User: The target is the copper resistance protein CopZ from Pseudomonadota, and the binder is a nanobody.

Target sequence: MPTFDVRGMTCGHCVKAVTASIHELDPAARVDVDLAGGVVKVESDRPAEAIANAIVEAGYEARPVS

Starting design: QVQLVESGGGSVQAGGSLRLSCVASGDTDNILWLGWFRQAPGKEREGVAALIELTGRTYYADSVKGRFTVSLDNAKNTVYLQMNSLKPEDTALYYCAALVLQTSSGTYKNDFAYWGQGTQVTVSA

Predicted structure:
């Protein structure tokens, strides 16, 4: 399950925006967000690079971790 | 909690049109997307159309592209499915579904969907 370190999320609206951008790539993706930790976990058949790009397109920095 | 109520199902002849409606109520502020699924007798439930609430982006199954249109009226929390050029193969029980962003102590998840009871669509040859 790809995990991303995501910078710039400050509130629940940011979480909804990040999640929506991932769903534009894969509407079936499961997305878990730890807002305070800046951690996003994504269950999807799409490559981690595509998911990271979707988060960046939402306006946030994203770095794959483990 | 989100409640979904479908309406607009019925019987039509092939080539006809129907418009399904789904009214969402309850905690609707955290809806991520709204969509339509269908299940024909003896078949697995399949996705038909979906709309991402925040962006308005729409998705369609290949079998319905060009014939069906999903839309959202945010003021009424109502998602519609306009079904044109209906075929006997479209006969199914149609369900409205909402994927909801759930939160607990700063953790957000979208692994839970709410479902309506379904509305029957029957297309005669």
């Amino acid at each position: 399950m790809p995990t991303f370190d995501v910078r710039g999320m400050t509130c629940g609206h940011c979480v909804k925006a990040v999640t929506a951008s991932i769903h534009e790539l894969d509407p079936a993706a499961r997305v878990d967000v730890d807002l305070a930790g800046g951690v996003v976990k994504v269950e999807s058949d799409r490559p981690a690079e595509a998911i990271a790009n979707a988060i960046v397109e939402a306006g946030y920095e994203a770095r794959p971790v483990s | 909690q989100v409640q979904l109520v479908e309406s607009g199902g019925g019987s039509v002849q092939a080539g006809g049109s129907l418009r399904l409606s789904c009214v969402a109520s309850g905690d609707t502020d955290n809806i991520l997307w709204l969509g339509w699924f269908r299940q024909a007798p003896g078949k697995e439930r399949e996705g038909v159309a979906a709309l991402i609430e925040l962006t308005g982006r729409t998705y369609y199954a290949d079998s319905v592209k060009g014939r069906f249109t999903v839309s959202l009226d945010n003021a009424k929390n109502t998602v519609y499915l306009q079904m044109n050029s209906l075929k006997p193969e479209d006969t199914a029980l149609y369900y409205c579904a909402a994927l909801v962003l759930q939160t607990s102590s700063g953790t957000y998840k979208n692994d839970f969907a709410y479902w309506g009871q379904g509305t029957q669509v029957t297309v005669s040859a």

How does this design sit on the target?

Reply: CDR1 and CDR2 lie along a helical face of CopZ. Binder Leu32 and Trp33 rest against target His23, Glu53 forms a salt bridge with target Lys16, and several CDR2 residues gather around target Glu24. CDR3 runs beside a neighboring strand, pairing its backbone with that of target Val31, Val33 and, just beyond the strand, Leu35. Numbering is sequential along each chain and follows no antibody scheme.

All structures here are predicted, and the binding outcomes are computed from them rather than measured. Each round alters the template, meaning the best design so far, and is compared with it.

User: What happens with lysine in place of the binder's Leu99?

Reply: The change is expected to hurt, so the template stays. Leu99, in CDR3, only grazes target His23. The lysine variant has no reliable pose, which leaves the cause open, though a long, positive side chain may be a poor match for these surroundings.

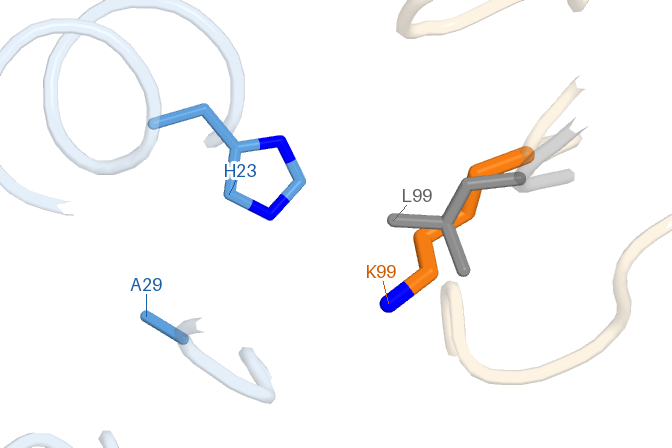
Lysine in place of Leu99 near target His23 and Ala29, with the old side chain gray, the new one orange and target residues blue. In every panel, a dashed line is a polar contact in that particular model; the text follows the consensus of the predictions, so the two can differ.

User: What about arginine in place of Leu32, together with isoleucine in place of Tyr59?

Reply: The pair comes out behind in the prediction and is dropped. Leu32 in CDR1 sits against target Thr19 and His23. Tyr59 in CDR2 hydrogen-bonds to the backbone of target His23 and Glu24 and leans on Glu24 and Pro27. Arginine brings charge to a packing position, and isoleucine has no hydroxyl for hydrogen bonding. Either could matter, but they are changed together and the new contacts are uncertain.

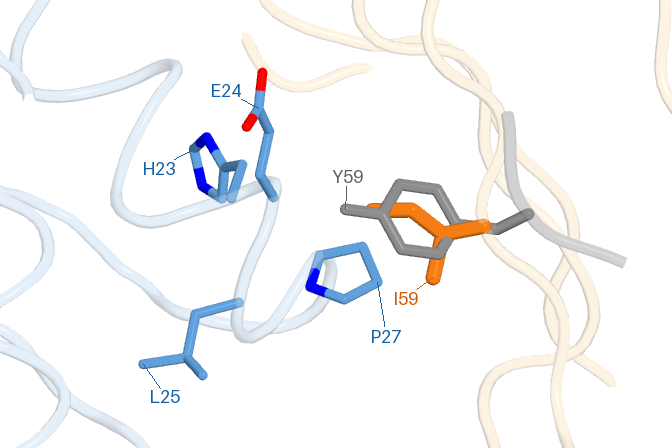
Isoleucine in place of Tyr59, with target His23, Glu24, Leu25 and Pro27.

User: And valine in place of Ile31?

Reply: Predicted binding is about the same, and the template keeps isoleucine. This CDR1 residue reaches target Lys16 through a backbone hydrogen bond, which a slightly shorter side chain need not disturb. The variant's placement is too uncertain to confirm that the bond survives.

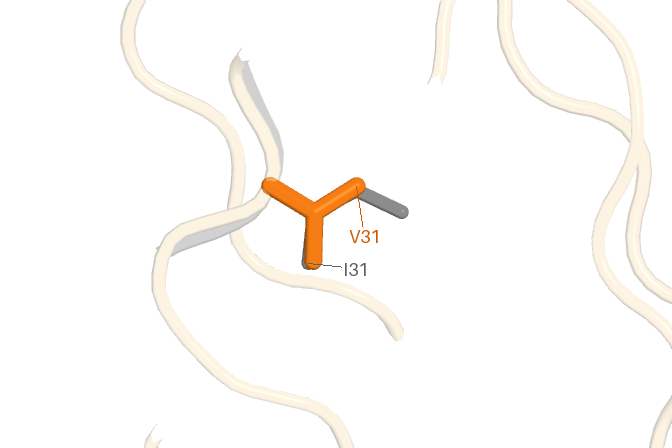
Valine in place of Ile31, with no target residue close enough to draw.

User: How does methionine in place of Asp29 fare?

Reply: It comes out level in the prediction and is not carried forward. Both residues make the same backbone hydrogen bond from CDR1 to target Lys16, suggesting that the aspartate's negative charge contributes little.

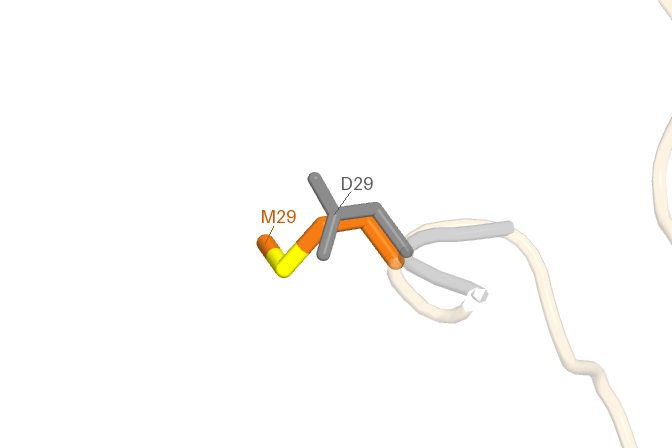
Methionine in place of Asp29, with no target residue near enough to show.

User: What does tyrosine in place of Trp33 do?

Reply: That is computed to be unfavorable, so tryptophan stays. Trp33 in CDR1 lies against target His23 and donates a hydrogen bond to the backbone of Pro27, in a target loop. Tyrosine is also an aromatic donor, but its smaller ring and differently placed donor may not serve both roles at once. No dependable pose is available to check this.

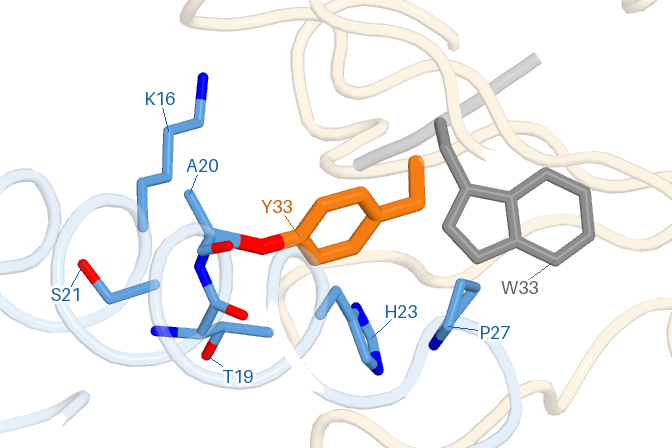
Tyrosine in place of Trp33, with target residues including Thr19, His23 and Pro27.

User: Suppose the binder has arginine in place of Tyr108.

Reply: This variant is expected to be a weaker binder and is set aside. Tyr108 in CDR3 covers target Gly12, Val15 and Leu35 while its backbone pairs with target Val33. The arginine's contacts are unresolved, but a flexible, charged side chain plausibly suits that nonpolar patch less than a broad ring does.

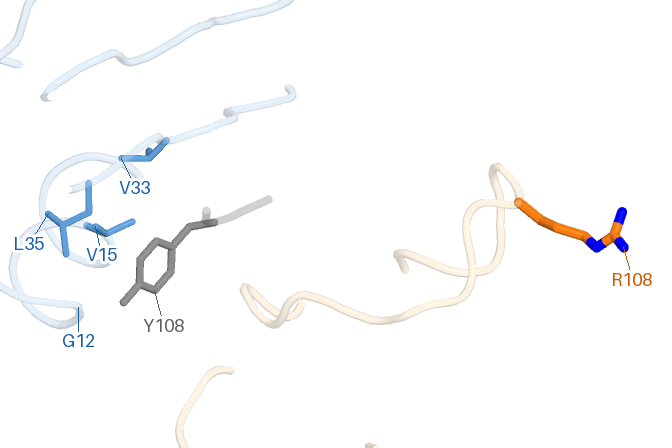
Arginine in place of Tyr108, laid onto the earlier design's pose, with target Gly12, Val15, Val33 and Leu35.

User: What about tryptophan in place of Leu54?

Reply: It falls behind in the prediction, and leucine remains. Leu54 in CDR2 fits against Lys16, Ala17 and Ala20 on the target helix. A bulky indole may be hard to accommodate there, although the variant cannot be placed with confidence.

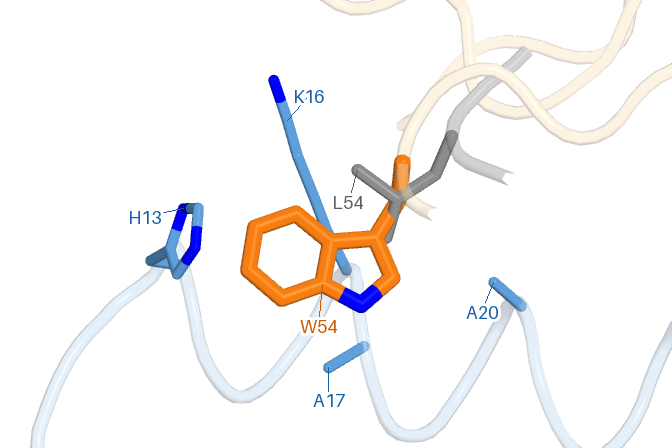
Tryptophan in place of Leu54, with target His13, Lys16, Ala17 and Ala20.

User: And valine in place of that same Leu54?

Reply: Valine is also expected to hurt and is not kept. It is nonpolar like leucine, but shorter and branched closer to the backbone, so it may not reach the target alanines. With its pose unsettled too, the idea that this site selects for size and shape remains an inference.

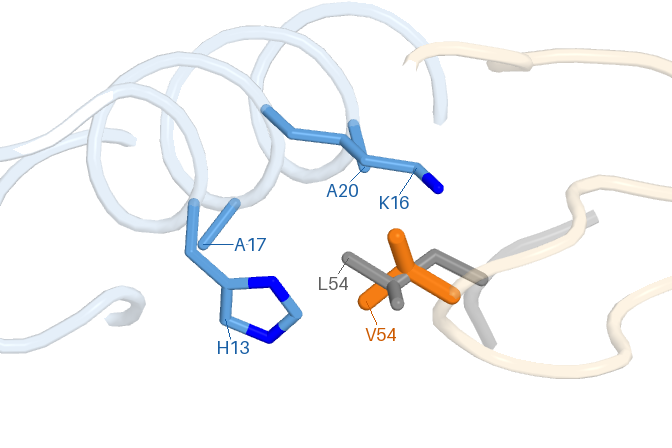
Valine in place of Leu54, beside target His13, Lys16, Ala17 and Ala20.

User: What comes of tyrosine in place of Asp29?

Reply: The change is computed to be roughly neutral, so aspartate stays. The variant's geometry is uncertain, but the result agrees with the methionine round: a position that contacts target Lys16 through its backbone seems to accept quite different side chains.

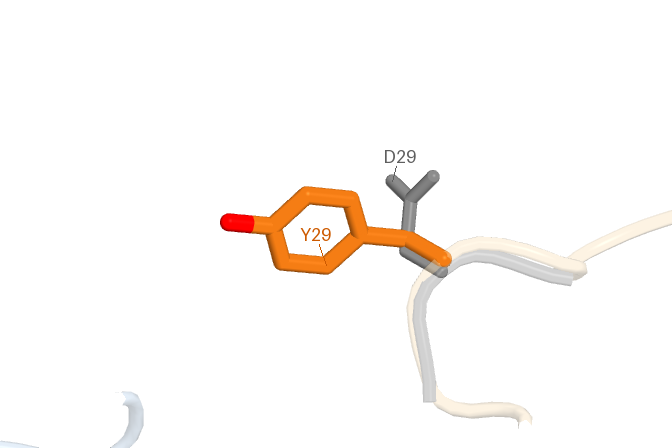
Tyrosine in place of Asp29, with no target residue within drawing range.

User: How about histidine in place of Tyr108?

Reply: A weaker binder is expected, and the template keeps tyrosine. Histidine retains a ring, but a smaller, more polar one, and its contacts cannot be read reliably. Taken with arginine, this suggests that target Gly12, Val15 and Leu35 prefer a large, mostly nonpolar surface.

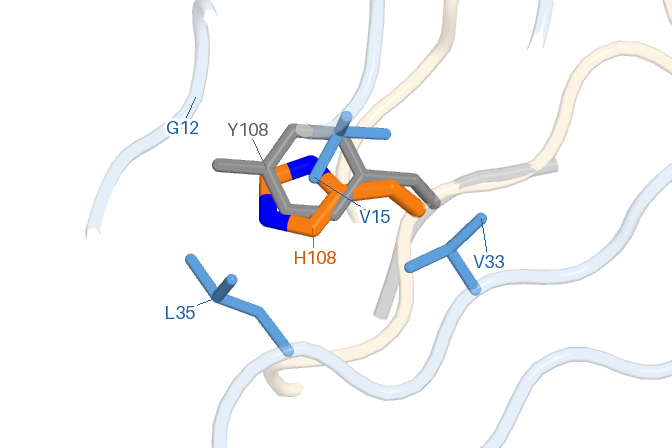
Histidine in place of Tyr108, with target Gly12, Val15, Val33 and Leu35.

User: What happens with aspartate in place of Leu99?

Reply: It comes out ahead in the prediction and joins the template. Leucine brushes target His23, and aspartate only brushes His23 and Pro27. Elsewhere, binder Asn110 loses its hydrogen bond to target His23 and its packing on Val31, and binder Asp111 no longer rests on target Arg30. These contacts do not explain the gain. A local preference for negative charge would fit both this result and lysine's, but no salt bridge appears here.

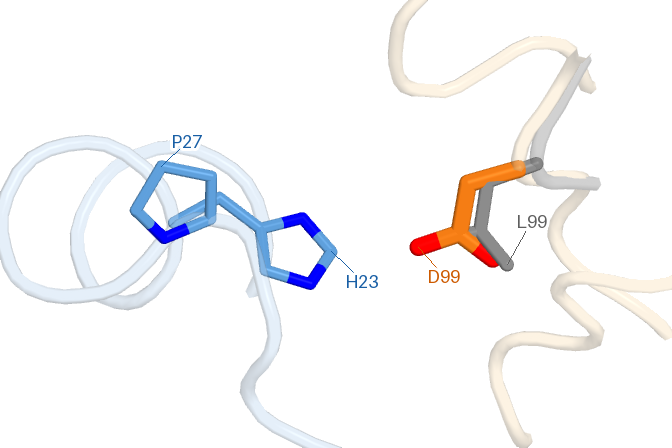
Aspartate in place of Leu99, with target His23 and Pro27.

User: On that template, what does alanine in place of Leu54 do?

Reply: Alanine is computed to be unfavorable and is discarded. Leu54 now touches target Ala17 and Ala20, and a lone methyl group probably cannot span the gap, though there is no trustworthy pose to show it. Leucine thus leads both smaller replacements and the larger one in the predictions.

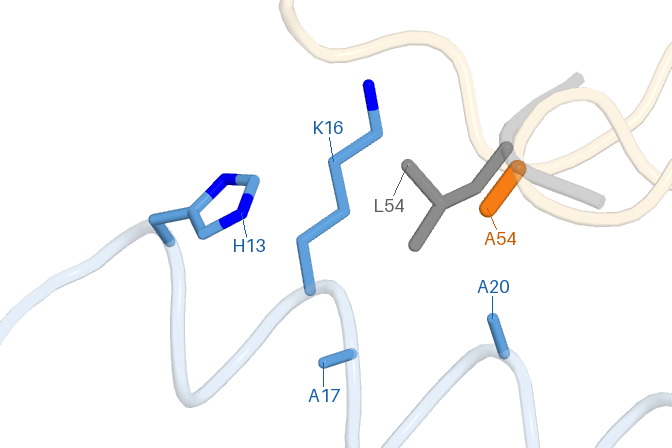
Alanine in place of Leu54, near target His13, Lys16, Ala17 and Ala20.

User: And threonine in place of Asn110?

Reply: This change is expected to help, and it is carried forward. Asn110 in CDR3 lies against target His23 and Arg30 and hydrogen-bonds to the backbone of Ala29 and Val31. Threonine gives up the His23 and Ala29 contacts but keeps both side-chain and backbone bonding to Val31, packs against that valine and hydrogen-bonds to Arg30. Binder Asp99 also gains a salt bridge with target Arg30. A short side chain bearing both a hydroxyl and a methyl seems well matched to this strand edge.

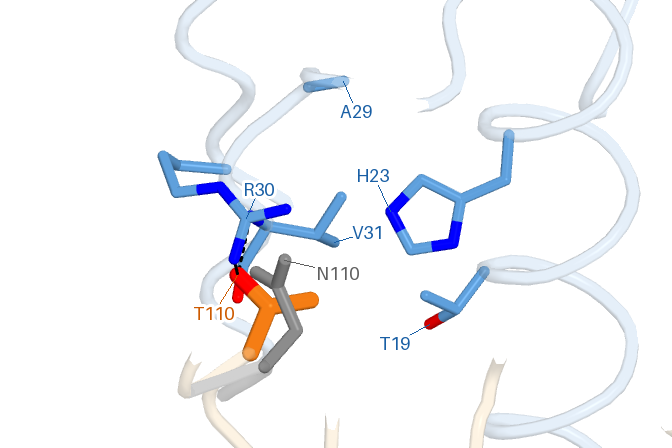
Threonine in place of Asn110, with target Thr19, His23, Ala29, Arg30 and Val31.

User: What about threonine in place of Ser104?

Reply: The prediction puts it ahead, so Thr104 enters the template. Neither residue makes a lasting contact with the target from this part of CDR3, so the contacts offer no explanation. An effect on the loop's shape is only a possibility.

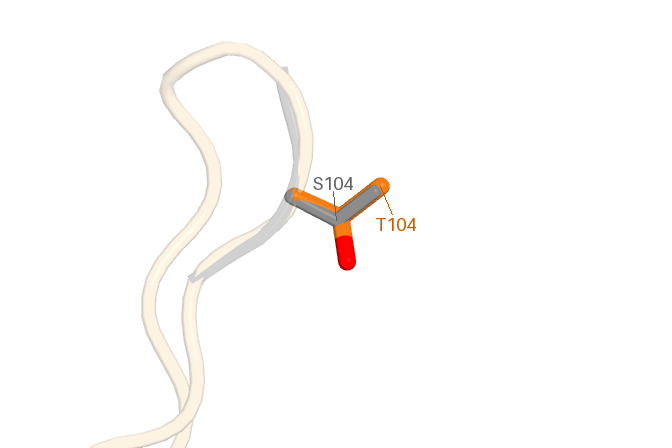
Threonine in place of Ser104, with no target residue close enough to appear.

User: How does isoleucine in place of Thr110 fare?

Reply: It is expected to be a much weaker binder, and threonine stays. Isoleucine is branched like threonine, but it is larger and lacks the hydroxyl available for bonding to target Arg30 and the Val31 backbone. Lost polar contacts or crowding could account for the drop, though the variant has no convincing pose.

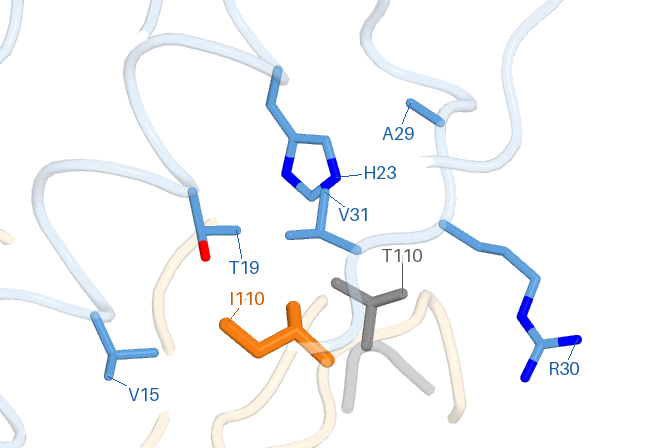
Isoleucine in place of Thr110, with target residues including His23, Arg30 and Val31.

User: What does methionine in place of Tyr59 do?

Reply: It makes little predicted difference, and the template keeps tyrosine. Methionine still touches target Pro27 but loses the packing on Glu24 and the hydrogen bonds to the His23 and Glu24 backbone. Binder Glu53 also loses its salt bridge with target Lys16. Meanwhile, binder Ile52 gains contact with target Ala20, and binder Asp99 gains a hydrogen bond to target His23, so the shifts may offset one another.

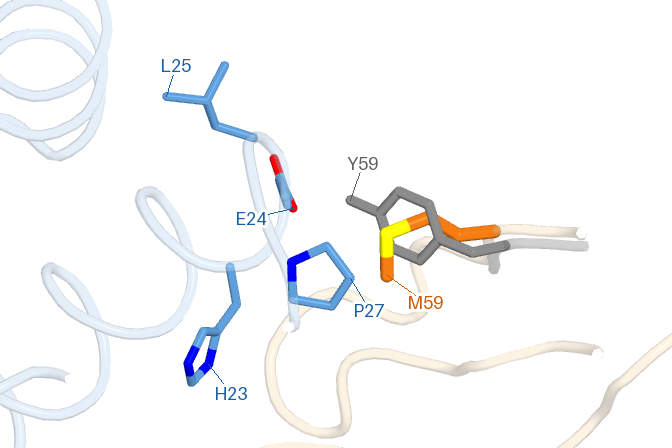
Methionine in place of Tyr59, with target His23, Glu24, Leu25 and Pro27.

User: What about glycine in place of Ser105, along with glutamine in place of Thr107?

Reply: Together these CDR3 changes are computed to be favorable, and both are kept. Position 105 has no stable target contact before or after. Thr107 only skims target Asp32 and Val33, whereas the longer glutamine lies against target Asp34 and hydrogen-bonds to it. An amide suits that acidic partner, but glycine may also alter the loop's flexibility, so neither change can take the credit alone.

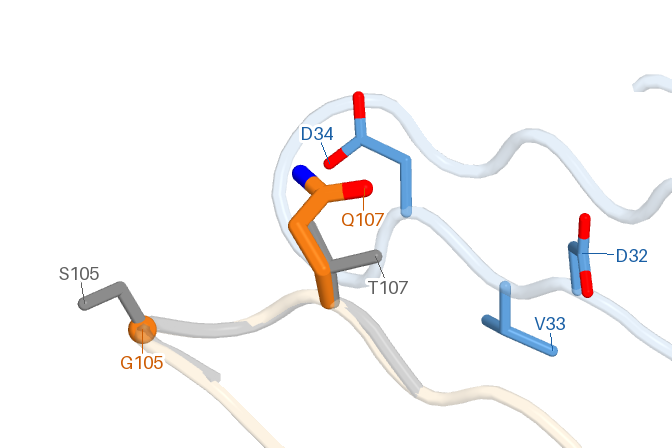
Glutamine in place of Thr107 and glycine in place of Ser105, with target Asp32, Val33 and Asp34.

User: How does tyrosine in place of Trp33 fare on this template?

Reply: It comes out far behind in the prediction and is dropped. Trp33 now rests on both target His23 and Pro27, still bonding to the Pro27 backbone. Tyrosine again yields no clear pose. Losing on two different templates suggests that the indole's particular shape matters.

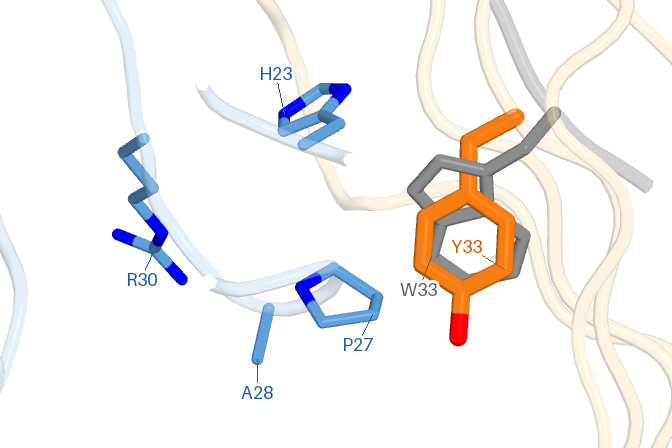
Tyrosine in place of Trp33, with target His23, Pro27, Ala28 and Arg30.

User: And leucine in place of Asp99, with asparagine in place of Thr110?

Reply: Restoring these starting residues is expected to hurt greatly, so the template is unchanged. Leucine gives up the salt bridge with target Arg30 and scarcely reaches His23. Asparagine hydrogen-bonds to target His23 and the backbone of Ala29 and Val31, and touches Arg30 and Val31, but threonine's bond to Arg30 and its backbone pairing with Val31 are gone. The hold on Arg30 probably matters, though this round cannot separate the two changes.

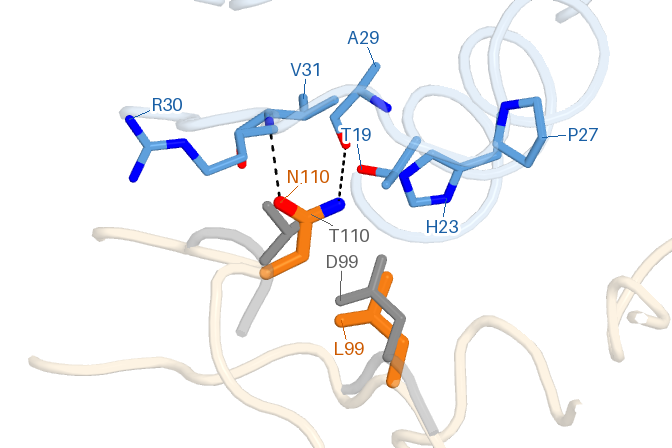
Asparagine in place of Thr110 and leucine in place of Asp99, with target residues including His23, Arg30 and Val31.

User: Which design is best overall?

Reply: It is the current template, which carries Asp99, Thr104, Gly105, Gln107 and Thr110, all in CDR3. It is expected to be a far stronger binder than the starting design, and its interface is predicted with confidence.

Final design: QVQLVESGGGSVQAGGSLRLSCVASGDTDNILWLGWFRQAPGKEREGVAALIELTGRTYYADSVKGRFTVSLDNAKNTVYLQMNSLKPEDTALYYCAADVLQTTGGQYKTDFAYWGQGTQVTVSA

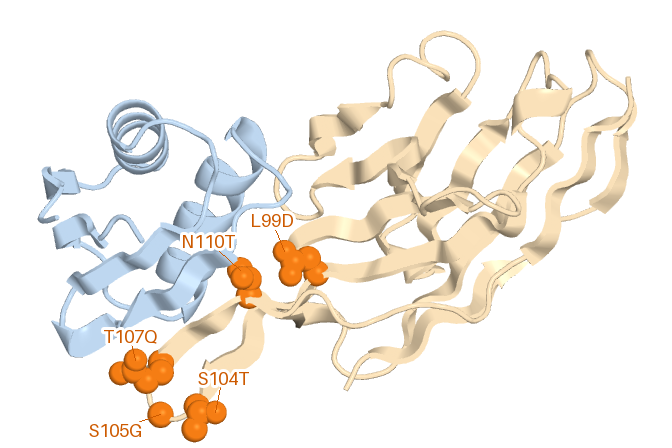
The whole final complex, with the target pale blue, the binder pale orange and side chains that differ from the start as orange spheres.

User: What does this target want from a binder?

Reply: Along the target strand, the predictions favor CDR3 backbone pairing supported by polar side chains: aspartate at binder position 99 and threonine at 110, both engaging target Arg30. They also favor glutamine at 107, facing target Asp34, in combination with glycine at 105, and threonine at 104 for reasons the contacts do not show.

On the helical face, they favor keeping the binder's packing residues: tryptophan at 33 against target His23 and the adjoining Pro27, a medium-sized leucine at 54 against target Ala17 and Ala20, and tyrosine at 108 over target Gly12, Val15 and Leu35. Binder positions 29 and 31 tolerate the replacements tried, and 59 tolerates methionine.

The predictions argue against lysine at 99, isoleucine at 110, tyrosine at 33, larger or smaller side chains at 54, arginine or histidine at 108, and arginine at 32 combined with isoleucine at 59.